# Mutations in a minibinder against TciA

Sequence of the target, TciA from Gammaproteobacteria: MLGRFFSKKAKAAGVELKRIENRDLMEAIVGGCLLVAAANDKNGKVDESEMTRIHNLIRTNKNLEHFGAEIQEIITRTKARLEASFIAARLEIMREIEDIADDTEQAQDVMANVITIALADGDVDEAEYAVLEQIAMTLGLHIDDWIQ

Sequence of the starting minibinder: ETLFEAFKKLSKKEKKIFIDFIKDLLESKGDFSKVLIKKYKEKKLSKMMFKAVKLLRDGELDEEEMKKALKELKKEYEND

Modelled complex:
């Protein structure tokens, strides 16, 4: 009896843990992409075309596709935080990225997604490169391995 | 500049690497993060791959277009 109960309990816990990890990954990706998109604006503003690009990028991520409408909610909330206080939001976003940095596969997933945003319309400019370099350092990655 | 026009400017080695990327992308059913990470681990990552991912995100590179693109890329590679 205990084994059957434990098995059901362990199965439910395993599903919940996977969902929590993927949410942390989604928040890190959304935050990182918005920091890159905001890199060239002194007040951290991100226009609607950039918001749409971020939404489409995350929707096509196989680890995150099941979040659906939550993706847009997180993007909208994070954009609002950036607009309210760019400095405070940047610090919070960097902590969210650091929270998943111990998982090498998730760290690489974050890096792949933020670079995709930075390279969407051409070469990475100086402001975008600085943000990408900070993200890469936080993730324990080397920016030159990703942008050459 | 179109993806195909950019492909034509690649060296023969770079063309082969990009063809392999499109094959992997098709096999993964468009899981671009997984494939990009694979190419990163292989030290073969390139800006051309991110251009292809942009087209996938924008809905301009679905499974049928990837299959069509793969045939055209291989034909260009053989003529090079």
């Amino acid at each position: 009896m205990l084994g059957r109960f434990f098995s059901k309990k362990a199965k439910a816990a395993g599903v919940e843990l996977k969902r929590i990890e993927n949410r942390d990954l989604m928040e890190a990706i959304v935050g990182g992409c918005l920091l890159v998109a905001a890199a060239n604006d002194k007040n951290g503003k991100v226009d609607e075309s950039e918001m749409t690009r971020i939404h489409n990028l995350i929707r096509t991520n196989k680890n995150l596709e099941h979040f659906g409408a939550e993706i847009q909610e997180i993007i909208t909330r994070t954009k609002a935080r950036l607009e309210a206080s760019f400095i405070a939001a940047r610090l919070e976003i960097m902590r969210e990225i650091e929270d998943i940095a111990d998982d090498t596969e998730q760290a690489q997933d974050v890096m792949a997604n933020v670079i995709t945003i930075a390279l969407a319309d051409g070469d990475v400019d100086e402001a975008e490169y600085a943000v990408l370099e900070q993200i890469a350092m936080t993730l324990g990655l080397h920016i030159d391995d990703w942008i050459q | 500049e179109t993806l195909f026009e950019a492909f034509k400017k690649l060296s023969k080695k770079e063309k082969k690497i990009f063809i392999d990327f499109i094959k992997d992308l098709l096999e993964s059913k468009g899981d671009f993060s997984k494939v990009l990470i694979k190419k990163y681990k292989e030290k073969k990552l390139s800006k051309m791959m991110f251009k292809a991912v942009k087209l996938l995100r924008d809905g301009e590179l679905d499974e049928e277009e990837m299959k069509k693109a793969l045939k055209e890329l291989k034909k260009e590679y053989e003529n090079d």

All structures and outcomes described here were computed, and none was measured in an experiment.

## Round 1: Asp58 to Asn

Binder Asp58, in helix 4, had no steady contact with the target and was changed to its neutral counterpart, Asn. Predicted binding was greatly reduced, so the starting sequence remained the working design. The variant could not be placed on TciA with confidence, a result the contacts did not explain.

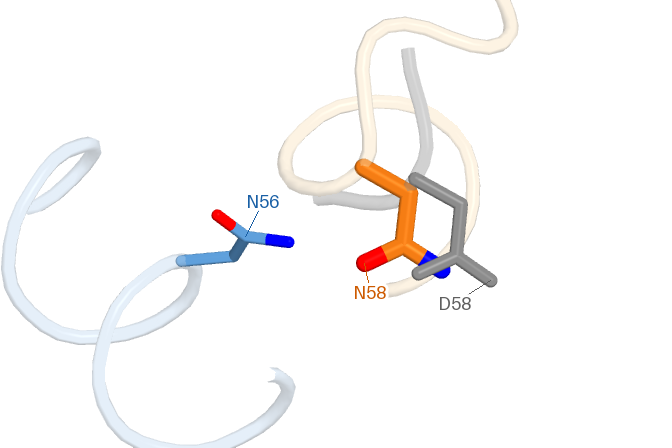
Asp58 to Asn overlaid on the earlier pose, with the old side chain in gray, the new one in orange and target Asn56 in blue. Each close-up shows one of several predicted models, with close polar atoms joined by dashes; the text goes by what most predictions agree on, which may be fewer bonds.

## Round 2: Asp31 to Tyr and Phe50 to Val

Binder Asp31, a loop residue resting against target Lys62, became Tyr. Phe50 in helix 4, which covered target Ile115, Thr116 and Leu119, became Val. The pair was expected to hurt badly and was dropped. No reliable complex emerged. Val may have been too small to replace the ring, but the two effects could not be separated.

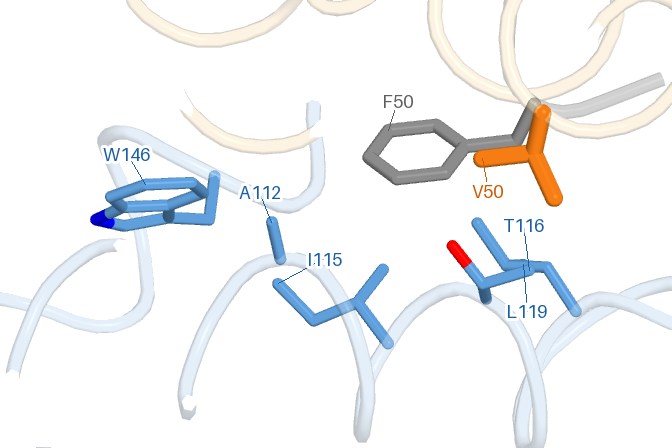
Phe50 to Val overlaid on the earlier pose, near target Ile115, Thr116 and Leu119.

## Round 3: Ser33 to Asn and Ile37 to Asn

Two residues in binder helix 3 became Asn: Ser33, which hydrogen-bonded to target Asp109 and Asn113, and Ile37, which lay against target Gln108 and Asp109. The variant was expected to be a much weaker binder. Its placement was uncertain. A longer side chain might have disturbed the hydrogen bonds at position 33, or a polar one the packing at position 37.

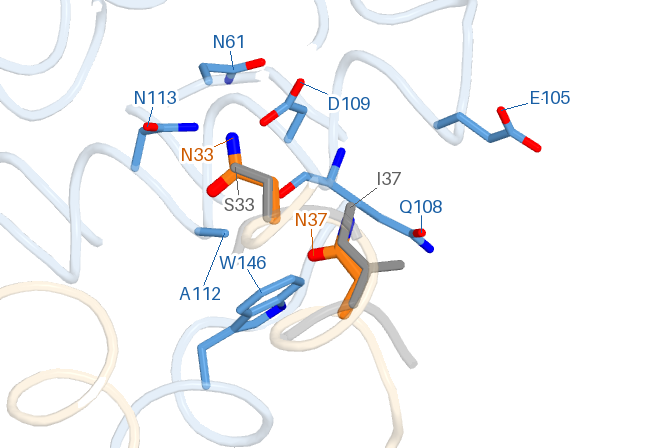
Ser33 to Asn and Ile37 to Asn overlaid on the earlier pose, near target Gln108, Asp109 and Asn113.

## Round 4: Phe32 to Trp

Binder Phe32, in helix 3, touched target Leu57 and Thr60 and was enlarged to Trp. Predicted binding improved, and this variant became the working design.

Trp32 kept the contact with target Leu57, reached Asn113 and hydrogen-bonded to Thr60. Elsewhere, the backbone of binder Leu45 gained a hydrogen bond to target Gln148, while binder Ser33 lost its bonds to target Asp109 and Asn113. Trp offers a broader ring than Phe along with an NH donor, which probably suited this partly nonpolar, partly polar patch.

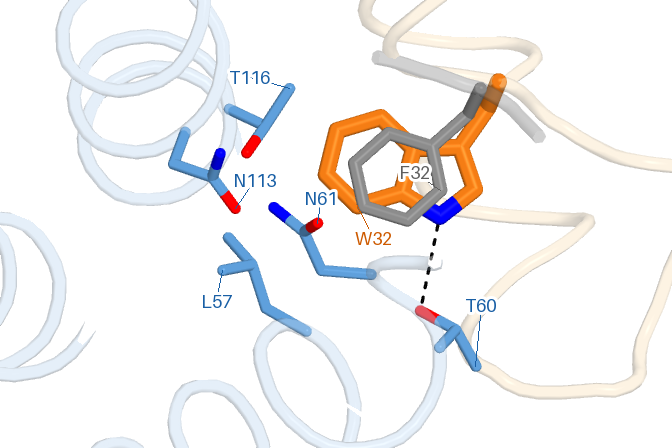
Phe32 to Trp, with target Leu57, Thr60 and Asn113.

## Round 5: Trp32 to Asn

The binder's new Trp32, in contact with target Leu57, Thr60 and Asn113, was changed to Asn. This was predicted to destabilize the complex severely, and Trp was kept. No dependable binding arrangement was found. Since Asn can also donate a hydrogen bond, the large aromatic surface shared by Phe and Trp was probably what it lacked.

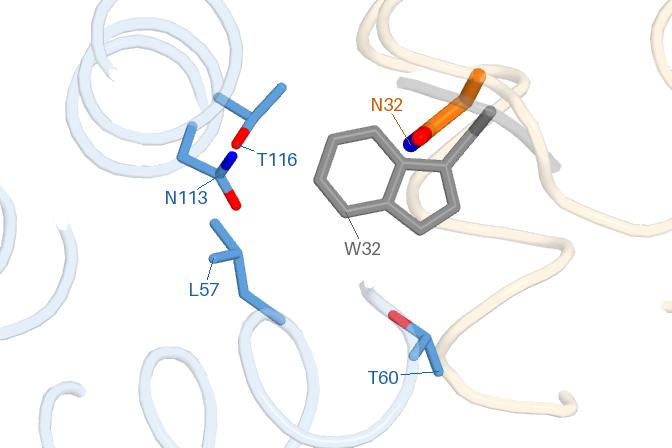
Trp32 to Asn overlaid on the earlier pose, near target Leu57, Thr60 and Asn113.

## Round 6: Tyr40 to Gln

Binder Tyr40, in helix 3, lay against target Gln108, Asp145 and Trp146. Replacing it with Gln sharply reduced predicted binding. The modelled complex was too uncertain to show new contacts. A flexible amide likely made a poor substitute for a flat, rigid ring beside the target's tryptophan.

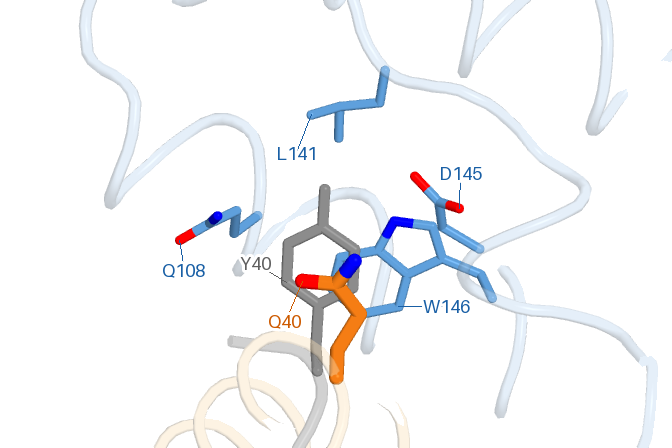
Tyr40 to Gln, with target Gln108, Asp145 and Trp146.

## Round 7: Tyr40 to Phe

The same binder Tyr40 became Phe, keeping the ring next to target Gln108, Asp145 and Trp146 and removing only the hydroxyl. The mutation was expected to hurt greatly, so Tyr stayed. The variant had no well-defined position on TciA. Together with round 6, this suggested that both ring and hydroxyl mattered, although no specific hydrogen bond accounted for the hydroxyl's role.

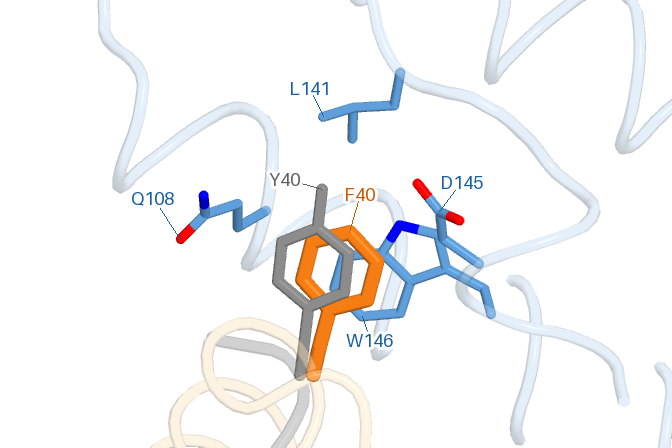
Tyr40 to Phe overlaid on the earlier pose, near target Gln108, Asp145 and Trp146.

## Round 8: Phe50 to Tyr

Binder Phe50, seated on target Ile115, Thr116 and Leu119, gained a hydroxyl by becoming Tyr. The result was expected to be a far weaker binder. It could not be positioned reliably. Burying a hydroxyl without a good hydrogen-bond partner is costly, which may have been the difficulty on this largely nonpolar stretch of target helix.

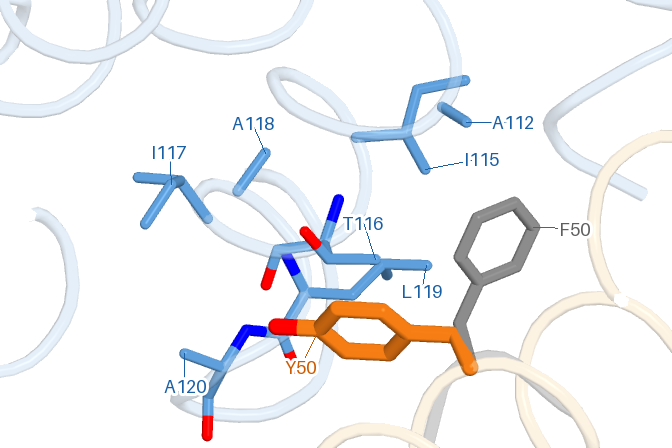
Phe50 to Tyr overlaid on the earlier pose, near target Ile115, Thr116 and Leu119.

## Round 9: Lys47 to Met and Phe50 to Tyr

In binder helix 4, Lys47 became Met and Phe50 again became Tyr. Both old residues touched target Leu119, with the ring also covering Ile115 and Thr116. Predicted binding fell far below that of the working design. No convincing complex was obtained, so any nonpolar contact that Met offered apparently could not make up for Tyr50. The effect of Met alone remained unknown.

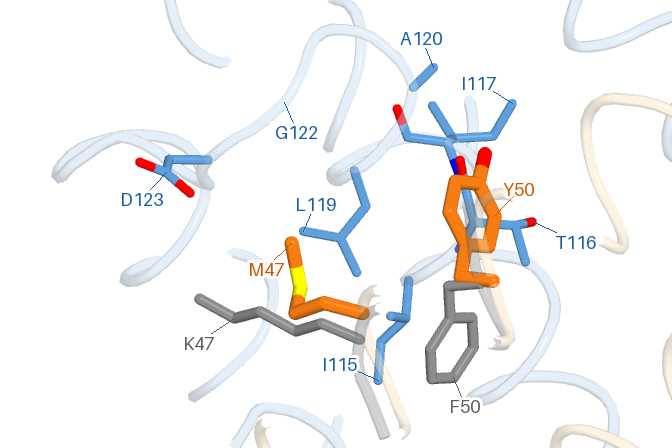
Lys47 to Met and Phe50 to Tyr overlaid on the earlier pose, near target Ile115, Leu119 and Asp123.

## Round 10: Ile37 to Gln and Leu45 to Ser

Binder Ile37, next to target Gln108 and Asp109, became Gln. Binder Leu45, a loop residue that leaned on target Trp146 and bonded through its backbone to Gln148, became Ser. Together they were predicted to destabilize the complex greatly. The binding geometry was unresolved. Each mutation exchanged a branched hydrocarbon for a polar group, and either might have removed important packing.

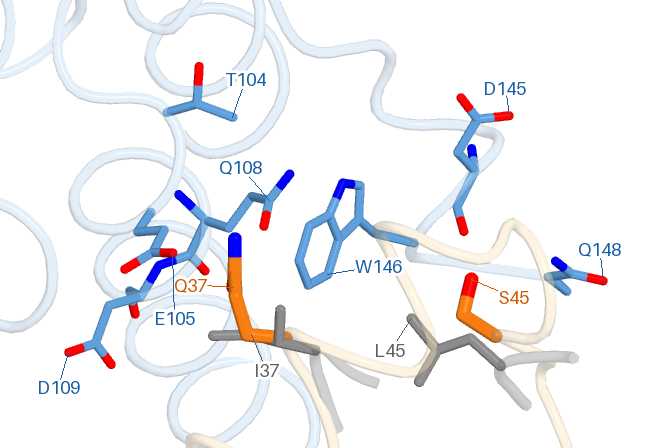
Ile37 to Gln and Leu45 to Ser overlaid on the earlier pose, near target Gln108, Asp109 and Trp146.

## Round 11: Lys41 to Ser and Leu45 to Lys

Binder Lys41, in helix 3, only grazed target Gln108 and became Ser. Binder Leu45, beside target Trp146 and Gln148, became Lys. This combination was expected to hurt severely, leaving Trp32 as the only mutation carried forward. No trustworthy interface was modelled. Losing the leucine was a plausible cause, though this round did not isolate it.

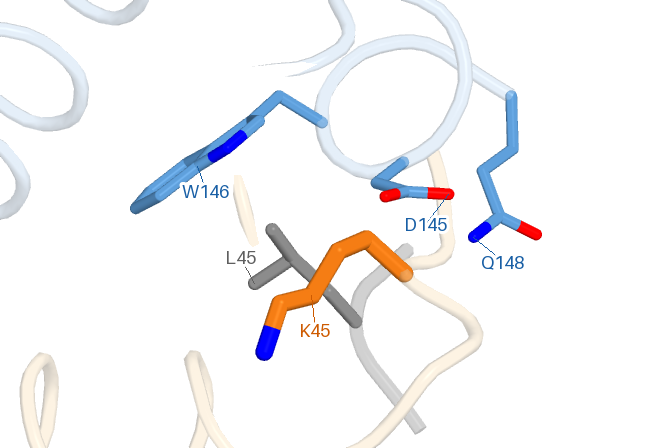
Leu45 to Lys overlaid on the earlier pose, near target Asp145, Trp146 and Gln148.

## Round 12: Lys29 to Gly and Arg57 to Ile

Binder Lys29, a loop residue with no lasting target contact, became Gly. Binder Arg57, in helix 4, touched target Leu57 and became Ile. Predicted binding was greatly improved, and both mutations entered the working design.

Ile57 nestled against target Asn56 and Leu57, while Gly29 just brushed target Lys62. Binder Ser33 regained its hydrogen bond to target Asp109, and binder Asp58 formed a salt bridge with target Arg53. The backbone bond from binder Leu45 to target Gln148 was lost.

A compact, nonpolar Ile may have matched the target's leucine better than Arg did, and Gly may have eased the loop's turn. Removing positive charge near target Arg53 and Lys62 could also have contributed. Neither mutation was tried alone, so the gain belonged to the pair.

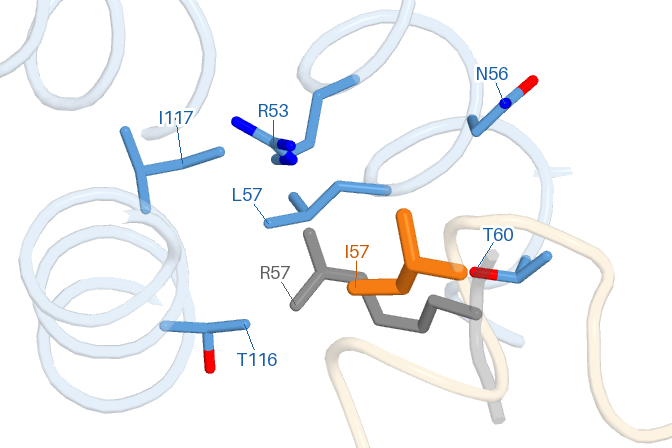
Arg57 to Ile, with target Arg53, Asn56 and Leu57.

## Round 13: Leu45 to Lys

Binder Leu45, still resting on target Trp146, was changed to Lys by itself. The variant was expected to be a much weaker binder and was set aside. Lys45 touched target Asp145 and Trp146 and hydrogen-bonded to the backbone of Asp145. The added contacts did not explain the loss. Perhaps Leu fitted the aromatic ring better, or the new bond failed to repay the cost of partly removing a charge from water.

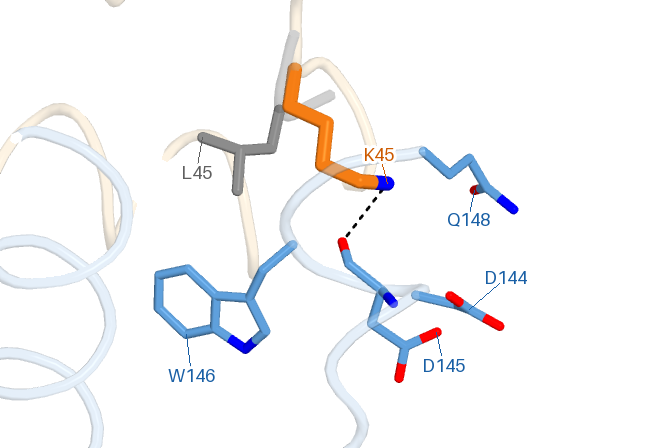
Leu45 to Lys, with target Asp145 and Trp146.

## Round 14: Ile37 to Val and Leu45 to Lys

Binder Ile37, against target Gln108 and Asp109, was shortened to Val, while binder Leu45, against target Trp146, again became Lys. Predicted binding was heavily reduced.

Val37 retained target Gln108 but no longer reached Asp109. Lys45 bonded to the backbone of target Asp145 and touched Asp145, Trp146 and Gln148, and binder Ser33 gained a hydrogen bond to target Asn113. Lys45 alone had already caused a large predicted loss, so the effect of Val could not be judged.

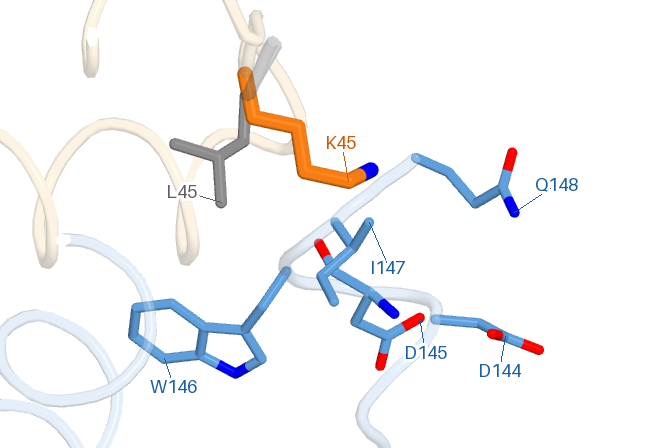
Leu45 to Lys, with target Asp145, Trp146 and Gln148.

## Round 15: Asp58 to Asn

Binder Asp58, now in a salt bridge with target Arg53, was changed to Asn. The mutation was predicted to stabilize the complex and joined the working design.

Asn58 made only glancing contact with target Arg53 and Asn56. Binder Lys54, however, gained a hydrogen bond to the backbone of target Ala120 and no longer sat close to the like charge of target Arg53. That rearrangement may have outweighed the lost salt bridge. The same mutation had greatly reduced predicted binding in round 1, before the binder carried Gly29, Trp32 and Ile57, so its value appeared to depend on the surrounding sequence.

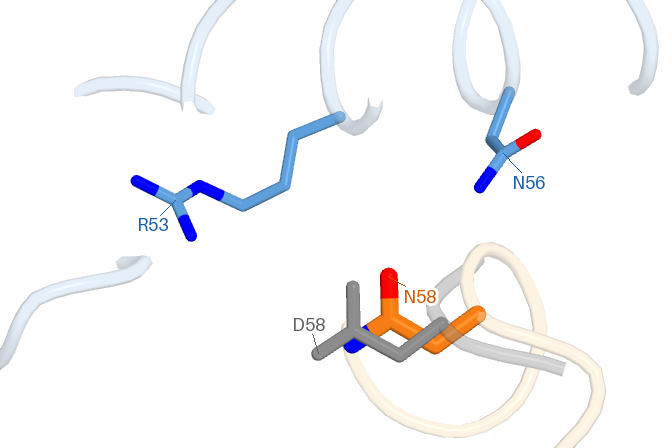
Asp58 to Asn, with target Arg53 and Asn56.

## Round 16: Lys41 to Tyr

Binder Lys41, in marginal contact with target Gln108, became Tyr. This was expected to hurt greatly, and Lys was retained. The variant's position on the target was unclear. So light a contact did not explain the result, though a bulky ring might have crowded the interface, or the positive charge might have complemented this acidic region of TciA.

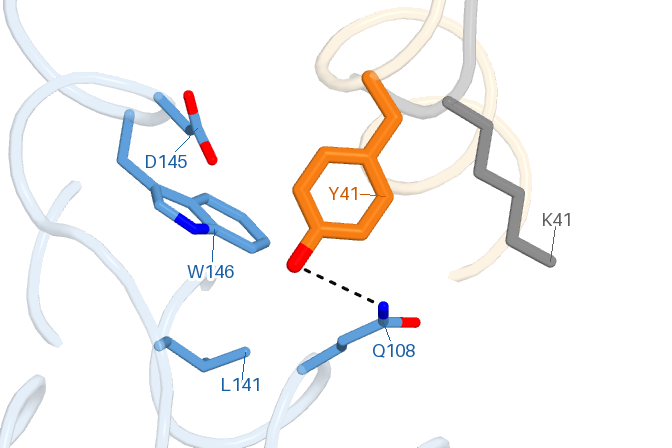
Lys41 to Tyr, with target Gln108, Asp145 and Trp146.

## Round 17: Ile37 to Thr

Binder Ile37, lying across target Gln108 and Asp109, became Thr. Predicted binding dropped steeply. No credible bound arrangement was found. Thr branches like Ile but is smaller and polar, so this single mutation suggested a need for nonpolar bulk. Even polar target residues have carbon atoms along their side chains against which an Ile can pack.

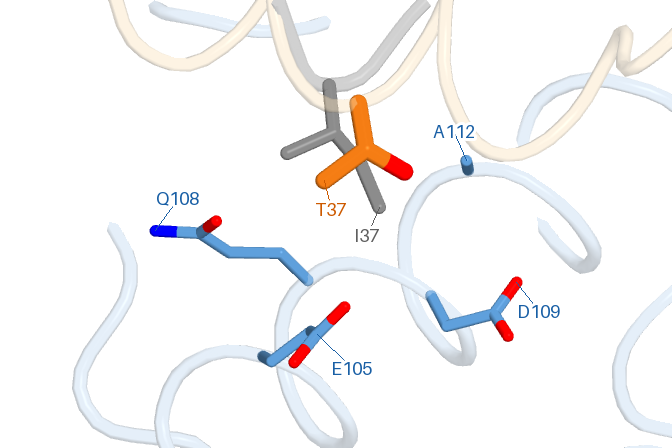
Ile37 to Thr overlaid on the earlier pose, near target Gln108 and Asp109.

## Round 18: Phe50 to Ser

Binder Phe50, covering target Ile115, Thr116 and Leu119, became Ser. The mutation was predicted to destabilize the complex severely and was not kept. Ser50 made no persistent contact with the target, and the binder shifted to a different pose. The ring had probably served as an anchor that a small polar side chain could not replace.

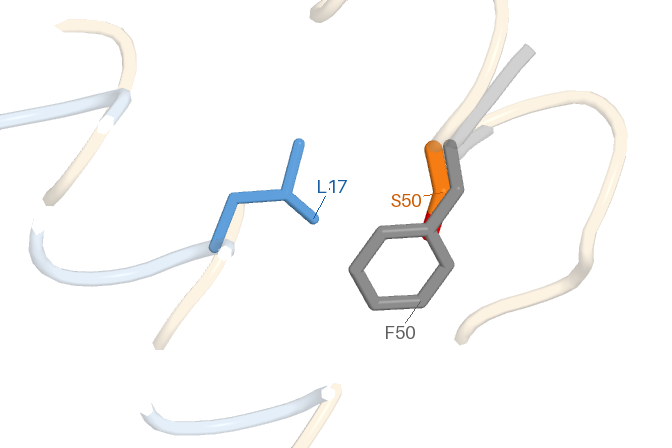
Phe50 to Ser near target Leu17, with the earlier binder overlaid on the variant's pose.

## The final design

The best design overall came from round 15 and carried Lys29 to Gly, Phe32 to Trp, Arg57 to Ile and Asp58 to Asn. It was expected to be a much stronger binder than the starting design, and its interface was modelled with confidence.

Final sequence: ETLFEAFKKLSKKEKKIFIDFIKDLLESGGDWSKVLIKKYKEKKLSKMMFKAVKLLINGELDEEEMKKALKELKKEYEND

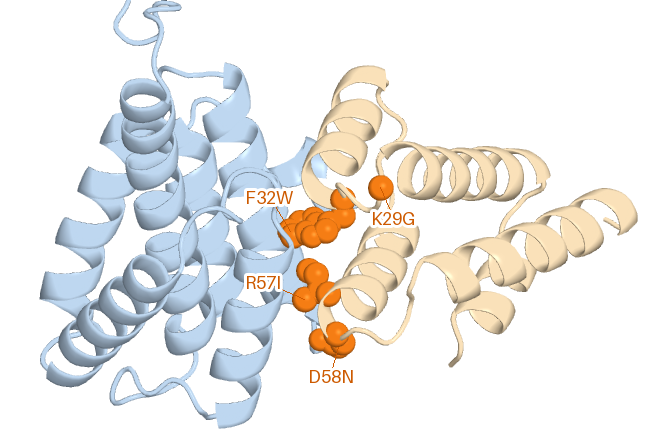
The whole final complex, with TciA in pale blue, the binder in pale orange and the side chains that differ from the start as orange spheres.

## What TciA wants from a binder

The predictions favored three aromatic binder residues, each matched to its own patch. Trp32 spanned target Leu57 and Asn113 while bonding to Thr60, Tyr40 lay against target Gln108, Asp145 and Trp146, and Phe50 covered target Ile115, Thr116 and Leu119. The rings were not interchangeable, since position 40 preferred a hydroxyl and position 50 preferred none.

Around them, the predictions favored branched nonpolar side chains: Ile37 against target Gln108 and Asp109, and Leu45 against target Trp146. Ile57, against target Asn56 and Leu57, was favored together with Gly29. Binder Asp31, Ser33, Leu36 and Lys47 also contacted the target, but none was tested alone.

Among the binder's polar residues, Lys was preferred to Tyr at position 41. Neutral Asn58 was favored only in the later design, where binder Lys54 bonded to the backbone of target Ala120.

The predictions argued against small or polar replacements for the aromatic residues, a polar side chain at position 37, and Lys at position 45, even when it added a hydrogen bond.